The target is a DUF7673 domain-containing protein.

Target sequence: MPEDQLKNTLDELFQYQTERPAIRKAGIDALVRLVPVALRDTGQSGVVARFLLGLYNGPAHPFDLTELRRLDVGLFDDFIAVLRLDNTPEQEVHTYLPNGDAIWQELRGNWA

Starting nanobody, numbered sequentially along the chain: EVQLVESGGGLVQAGGSLRLSCVASGITVETAWLAWYRQPPGNERDWVATIYDDVTVYADSVKGRFTVSRDNAKNTLYLQMNSLEPEDTATYYCWDALKKIWGQGTLVTVSS

Predicted structure:
Amino acid sequence: MPEDQLKNTLDELFQYQTERPAIRKAGIDALVRLVPVALRDTGQSGVVARFLLGLYNGPAHPFDLTELRRLDVGLFDDFIAVLRLDNTPEQEVHTYLPNGDAIWQELRGNWA
Amino acid sequence: EVQLVESGGGLVQAGGSLRLSCVASGITVETAWLAWYRQPPGNERDWVATIYDDVTVYADSVKGRFTVSRDNAKNTLYLQMNSLEPEDTATYYCWDALKKIWGQGTLVTVSS
């Protein structure tokens, strides 16, 4: 019994270590695609901006889940990649990007 | 004052290659958040690729055919376009996402 629990725990740790680099890369790539969308003035910019602000400060920027229905498939997939990254947070979402503080400050100014 | 100046457009046959340049002043290309967009005749501007830090991301329609690169000494961003198709016909623009500055565009025409 204890040996089986230890083996299962070690298998989970190995799988986490194996998967995490790919999840991090996909999430950071998705952030690099999403931030420019949020900084433009297009039909989807507001949805993307509110998502990014919500990850930064959920109580101040609640996100309406029905807005996900407005996203193109590519942007929806990017949201999912970022959520996988942030679901087990290593650091705050804005800190994955150089100058992230300045980027999120601009998002707040545009959409607050 | 930030300026972006695109060049390198022209007429090319399907299957051919072109390299576009975006010469920047007032910003440092090495650290800037830069993107390529294109506007097909009579259509809206479509995202092509983004580069920020050491991350480069591409639209699905150009993956494997287009490559973004920099020459930091010349403060220039490049778009290498290979295996060109008539659907790639557009005016190509360089954009700074944080400064929200567009270049003037350079026309690429791909003939069948």
């Amino acid at each position: 019994m204890p040996e089986d629990q230890l083996k299962n725990t070690l298998d989970e740790l190995f799988q986490y270590q194996t998967e995490r680099p790919a999840i991090r890369k996909a999430g950071i790539d998705a952030l690099v695609r999403l931030v420019p969308v949020a900084l433009r003035d297009t039909g989807q910019s507001g949805v993307v901006a509110r998502f990014l602000l919500g990850l930064y400060n959920g109580p101040a920027h609640p996100f309406d889940l029905t807005e996900l229905r407005r996203l193109d498939v590519g942007l929806f997939d990017d949201f999912i990649a970022v959520l996988r990254l942030d679901n087990t947070p290593e650091q705050e979402v804005h800190t994955y990007l150089p100058n992230g503080d300045a980027i999120w400050q601009e998002l707040r100014g545009n959409w607050a | 004052e930030v300026q972006l100046v695109e060049s390198g457009g022209g007429l090319v046959q399907a299957g051919g290659s072109l390299r576009l340049s975006c010469v920047a002043s007032g910003i440092t290309v090495e650290t800037a958040w830069l993107a390529w967009y294109r506007q097909p005749p009579g259509n809206e501007r479509d995202w092509v690729a983004t580069i920020y830090d050491d991350v480069t991301v591409y639209a699905d329609s150009v993956k494997g055919r287009f490559t973004v690169s920099r020459d930091n000494a010349k403060n220039t961003l490049y778009l290498q376009m290979n295996s060109l198709e008539p659907e790639d016909t557009a005016t190509y623009y360089c954009w700074d996402a944080l400064k929200k500055i567009w270049g003037q565009g350079t026309l690429v025409t791909v003939s069948s």

All structures and outcomes here are computer predictions, and none has been measured in the lab.

## Step 1: V57W

What happens when V57W puts a bulky ring into the binder's CDR2? Predicted binding is much weaker. The original valine rests against the target's D29 and R33, on a helix, while the tryptophan variant has no reliable docked position. A likely reading is that this spot suits a compact side chain and leaves little room for a large one.

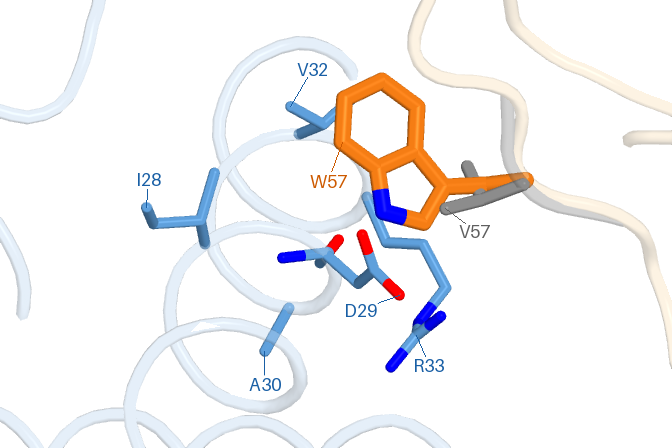
V57W laid onto the earlier design's pose near target D29 and R33, with the old side chain in gray, the new one in orange and target residues in blue. Each close-up shows one of several predicted models, with close polar atoms joined by dashes; a bond that most other predictions lack is treated as absent in the text.

## Step 2: K100R

Does it matter which positive residue sits in CDR3, as K100R tests? The swap is predicted to be neutral. Lysine forms a salt bridge with the target's E106 and leans on its L39. Arginine keeps the bridge and trades the L39 contact for a hydrogen bond to target N110. The exchange appears to be an even one, and the design keeps its lysine.

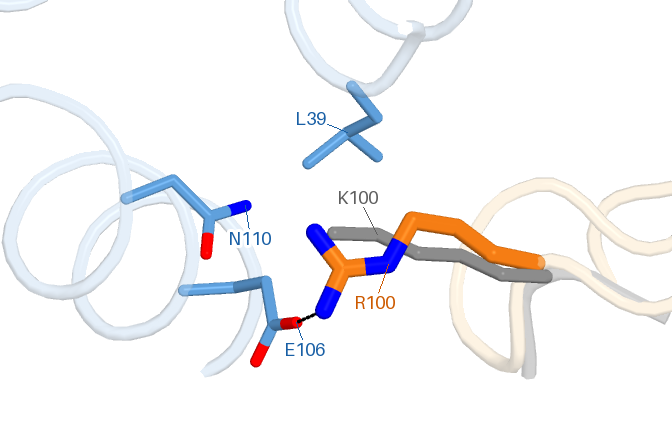
K100R beside target L39, E106 and N110.

## Step 3: L98A

How does the binder respond when L98A trims a CDR3 leucine to alanine? The mutation is predicted to be strongly deleterious. The leucine only grazes the target's L39, I103 and E106, so it looks dispensable, yet the alanine variant cannot be placed with confidence. Such light contacts hardly explain the size of the loss. Leucine may fill space at the interface or support the loop's shape.

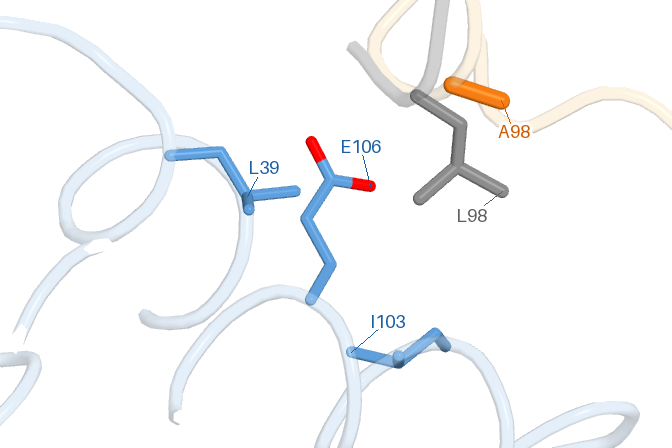
L98A laid onto the earlier design's pose, with target L39, I103 and E106.

## Step 4: A97S

What does one added hydroxyl do, with A97S in CDR3? Predicted binding becomes far weaker. The binder's alanine sits against the nonpolar ring of target P36, and with serine the arrangement of the complex is uncertain. A hydroxyl pressed against proline would give up water without finding a good hydrogen-bond partner, which may be why so small a change costs so much.

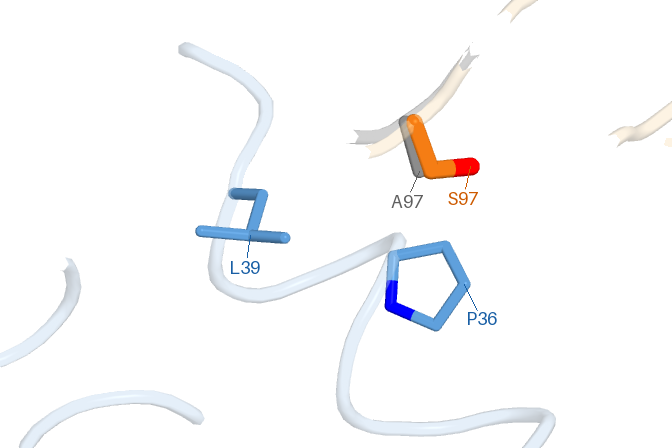
A97S laid onto the earlier design's pose, next to target P36 and L39.

## Step 5: W33T

Can CDR1 exchange its tryptophan for threonine, as in W33T? This is predicted to be highly deleterious. The binder's W33 lies across a hydrophobic patch made of target V32, V35, P36, L97 and I103. No trustworthy pose emerges for the variant. Threonine is short and partly polar, so it probably leaves this greasy surface poorly covered.

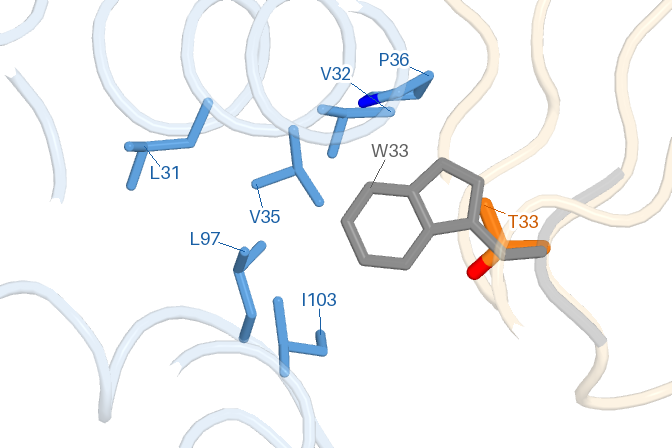
W33T laid onto the earlier design's pose, among target V32, V35, P36, L97 and I103.

## Step 6: D53E

What comes of lengthening an acidic CDR2 side chain with D53E? Predicted binding is weaker. Aspartate and glutamate both rest on P98, in a target loop, so the contacts don't reveal the cause. Proline offers nothing to pair with a charge, and the longer, more flexible acid may simply be costlier to hold there. The starting sequence is still the best design so far.

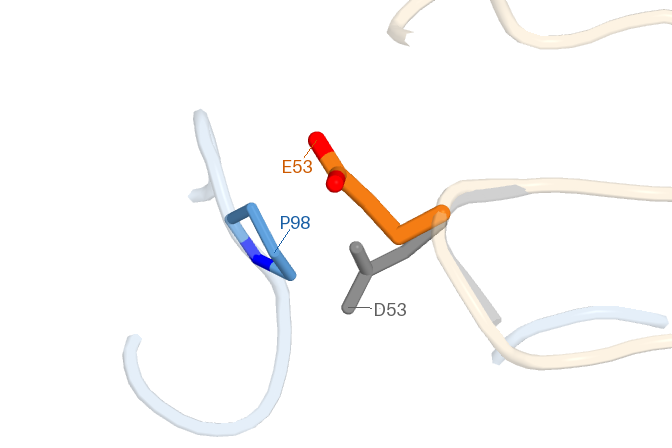
D53E next to target P98.

## Step 7: V57D

How does a small charged residue fare in CDR2, with V57D? Predicted binding is much weaker. Valine's neighbors on the target are D29 and R33, so an aspartate could in principle pair with the arginine, but it would also face another acid. The variant's docking is too uncertain to show either. With tryptophan also doing poorly, this position seems to need a side chain that is both compact and nonpolar.

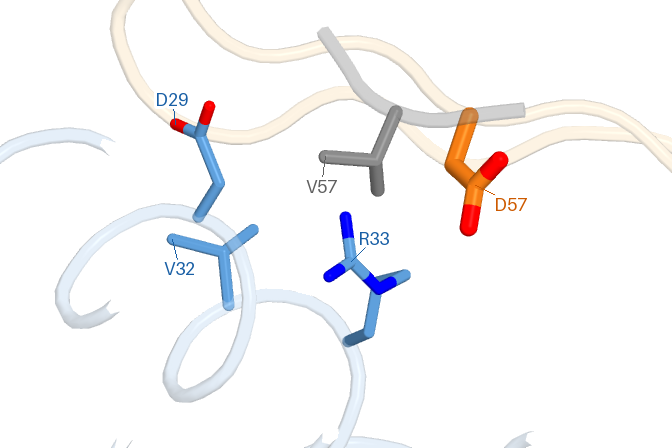
V57D with target D29, V32 and R33.

## Step 8: Y52K

What if Y52K replaces a CDR2 tyrosine with lysine? The change is predicted to be severely deleterious. The tyrosine both lies against the target's P98 and forms a hydrogen bond to that residue's backbone. Lysine can donate hydrogen bonds too, but it is flexible, charged and has no flat face. The variant lacks a dependable pose, plausibly because lysine cannot do both jobs.

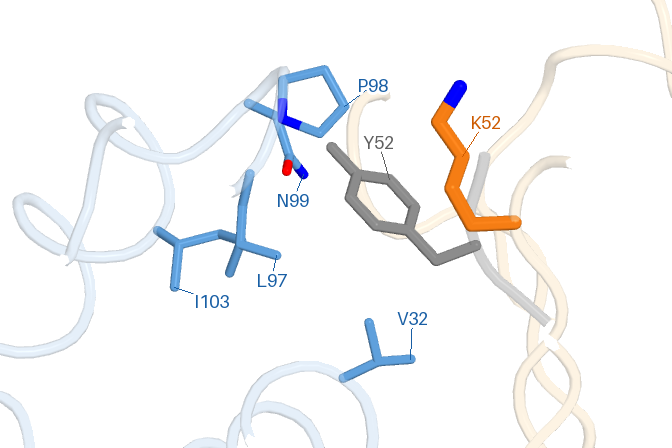
Y52K near target L97, P98, N99 and I103.

## Step 9: Y52H

Would a polar ring serve at the same position, as in Y52H? Predicted binding is weaker, though the drop is smaller than with lysine. Histidine has a flat face and can form hydrogen bonds, but it is shorter than tyrosine and may not reach the backbone of target P98. That remains a guess, since this variant's placement is also uncertain.

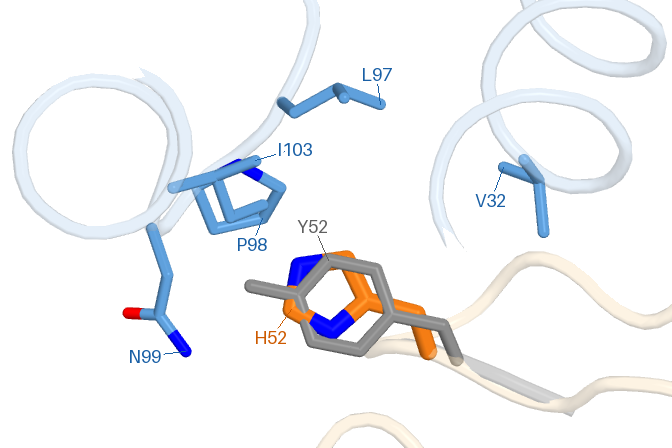
Y52H near target L97, P98, N99 and I103.

## Step 10: K100V

What follows when K100V makes the CDR3 lysine short and hydrophobic? Predicted binding ends up far weaker. Lysine touches target L39 and pairs with E106, whereas valine cannot form a salt bridge, and its variant has no credible docked structure. Arginine was tolerated with the bridge and without the L39 contact, which suggests that a positive charge within reach of E106 is what counts.

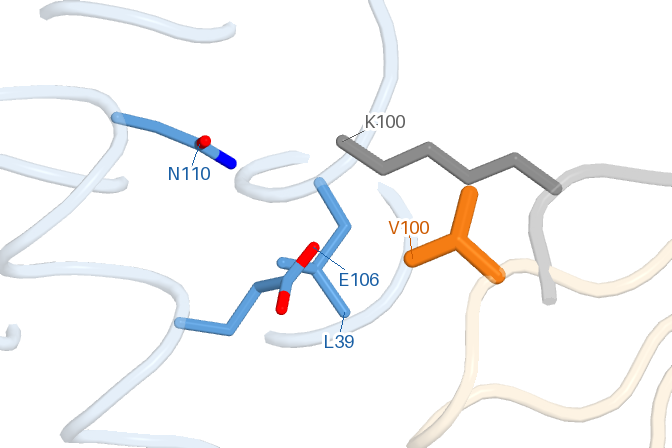
K100V with target L39, E106 and N110.

## Step 11: L98M

How does an unbranched side chain do in CDR3, with L98M? Predicted binding is stronger. Where the binder's leucine only brushed the target's L39, I103 and E106, methionine settles properly against I103 and E106. Its longer, more flexible chain probably reaches a helix surface that leucine falls just short of, which also fits the poor result for alanine. L98M is carried forward in the new best design so far.

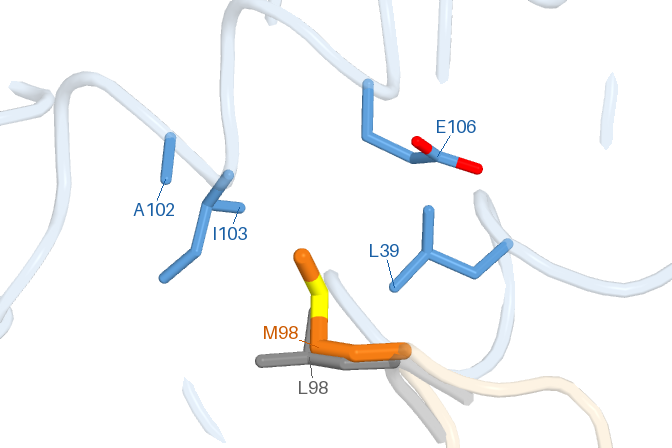
L98M among target L39, A102, I103 and E106.

## Step 12: Y52F

What is the effect of removing just a hydroxyl from CDR2, with Y52F? It is predicted to be strongly deleterious. In the best design so far, the tyrosine touches target P98 and I103 and hydrogen bonds to the P98 backbone. Phenylalanine keeps the ring but cannot make that bond, and the complex is no longer modelled with confidence. Alongside the lysine and histidine results, this points to a need for a precisely placed hydrogen-bonding group.

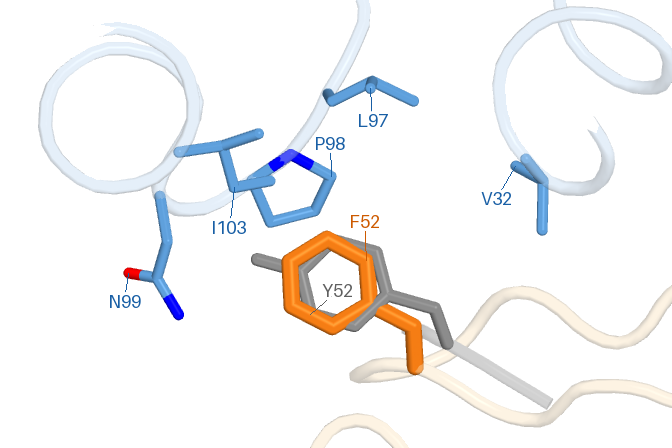
Y52F near target L97, P98, N99 and I103.

## Step 13: D53S

Does dropping a negative charge from CDR2 through D53S make a difference? Predicted binding is essentially unchanged. Serine sits against the target's P98 just as aspartate does. The charge therefore seems to contribute little, and a small polar replacement adds nothing of its own. The design keeps D53 at this step.

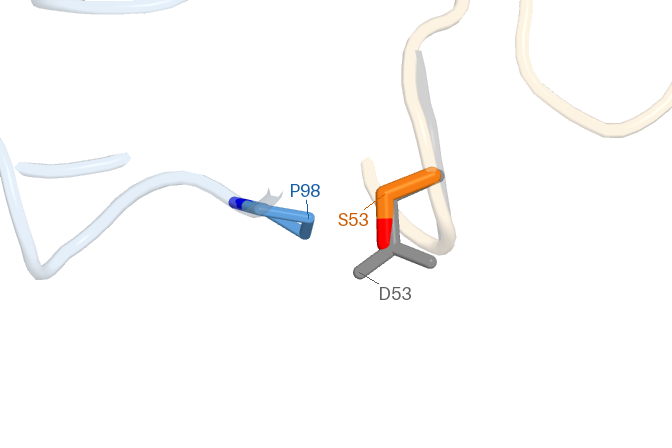
D53S next to target P98.

## Step 14: D53F

And what about an aromatic ring there, with D53F? The mutation is predicted to be beneficial. The partner is still target P98, so any gain presumably lies in the quality of the contact. Aromatic faces stack well on proline rings, and phenylalanine offers a broad nonpolar surface that aspartate, glutamate and serine all lack. D53F joins L98M in the best design so far.

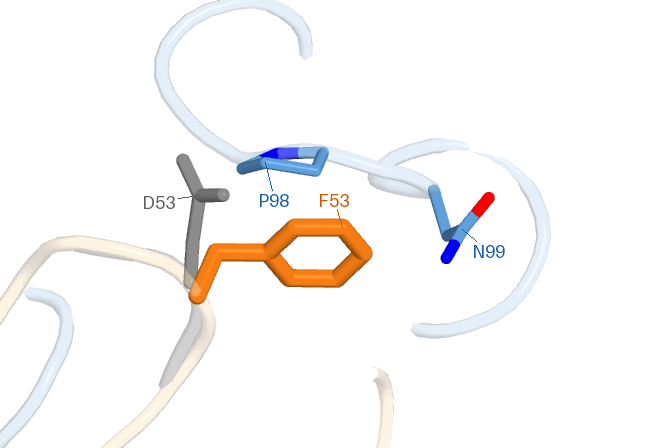
D53F beside target P98 and N99.

## Step 15: W33F

How does a smaller aromatic residue perform in CDR1, with W33F? Predicted binding is stronger. Phenylalanine keeps tryptophan's contacts with target V32, V35, P36 and I103, and gives up the one with L97. Losing a contact does not explain an improvement, but the smaller ring may fit more comfortably while staying hydrophobic enough, unlike threonine. The best design so far now includes W33F.

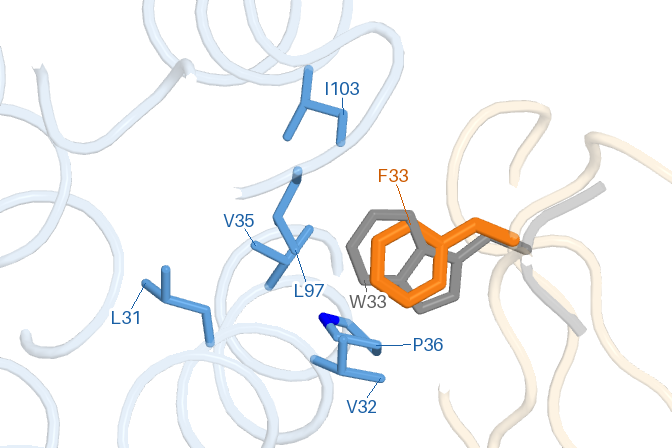
W33F among target V32, V35, P36, L97 and I103.

## Step 16: F33L

What if F33L turns that ring into a branched aliphatic chain? The change is predicted to be neutral. Phenylalanine touches the target's V32, V35, P36 and I103, while leucine keeps only P36. The contacts would suggest a loss, so they are a poor guide here. A medium-sized hydrophobic side chain may be enough, with or without a ring. Phenylalanine stays in the design.

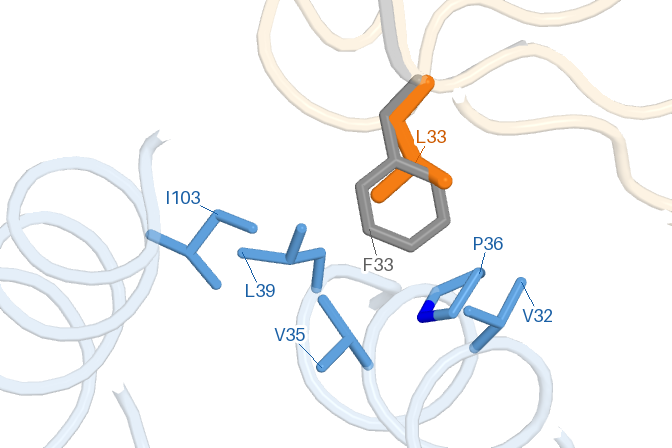
F33L with target V32, V35, P36, L39 and I103.

## What this target wants from a binder

The best design overall carries W33F + D53F + L98M. Its predicted binding is much stronger than that of the starting nanobody, and its interface is modelled with confidence.

Final sequence: EVQLVESGGGLVQAGGSLRLSCVASGITVETAFLAWYRQPPGNERDWVATIYFDVTVYADSVKGRFTVSRDNAKNTLYLQMNSLEPEDTATYYCWDAMKKIWGQGTLVTVSS

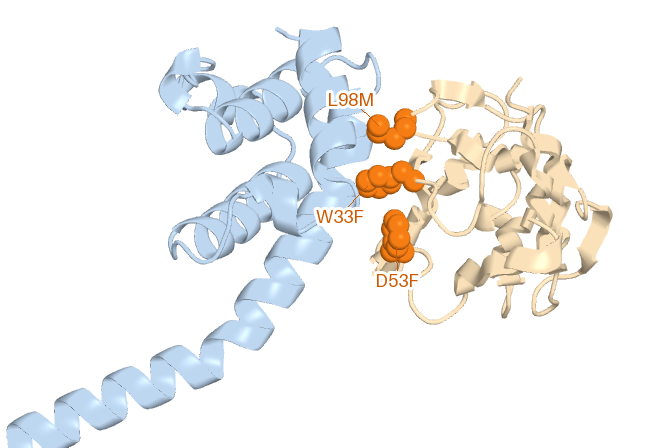
The whole final complex, with the target in pale blue, the binder in pale orange and the side chains that differ from the start as orange spheres.

The predictions favor well-fitted nonpolar side chains across most of this site. At binder position 33, facing the target's V32, V35, P36 and I103, they prefer phenylalanine to tryptophan, and leucine does about as well as phenylalanine. At binder position 98, methionine is the best residue tried against target I103 and E106. An aromatic ring is favored at binder position 53, over the target's P98. The binder's V57, beside target D29 and R33, and its A97, against target P36, appear best left small and nonpolar.

The polar anchors look just as important. The predictions favor tyrosine at binder position 52, for its hydrogen bond to the target's P98 backbone, and lysine or arginine at position 100, for the salt bridge to target E106. In the final model, that lysine also hydrogen bonds to target N110. The rest of the interface goes untested: the binder's Y37, W95 and W102 meet target R40, W95 also touches P36, W47 lies on R33, and T50 and V55 rest on V32, with V55 reaching D29 as well.

On the binder, the predictions argue against weakening either polar anchor, shrinking position 33 to threonine or 98 to alanine, adding bulk or an acid at 57, lengthening the acid at 53, and placing a hydroxyl at 97. They reward fit over sheer size or the number of residues touched.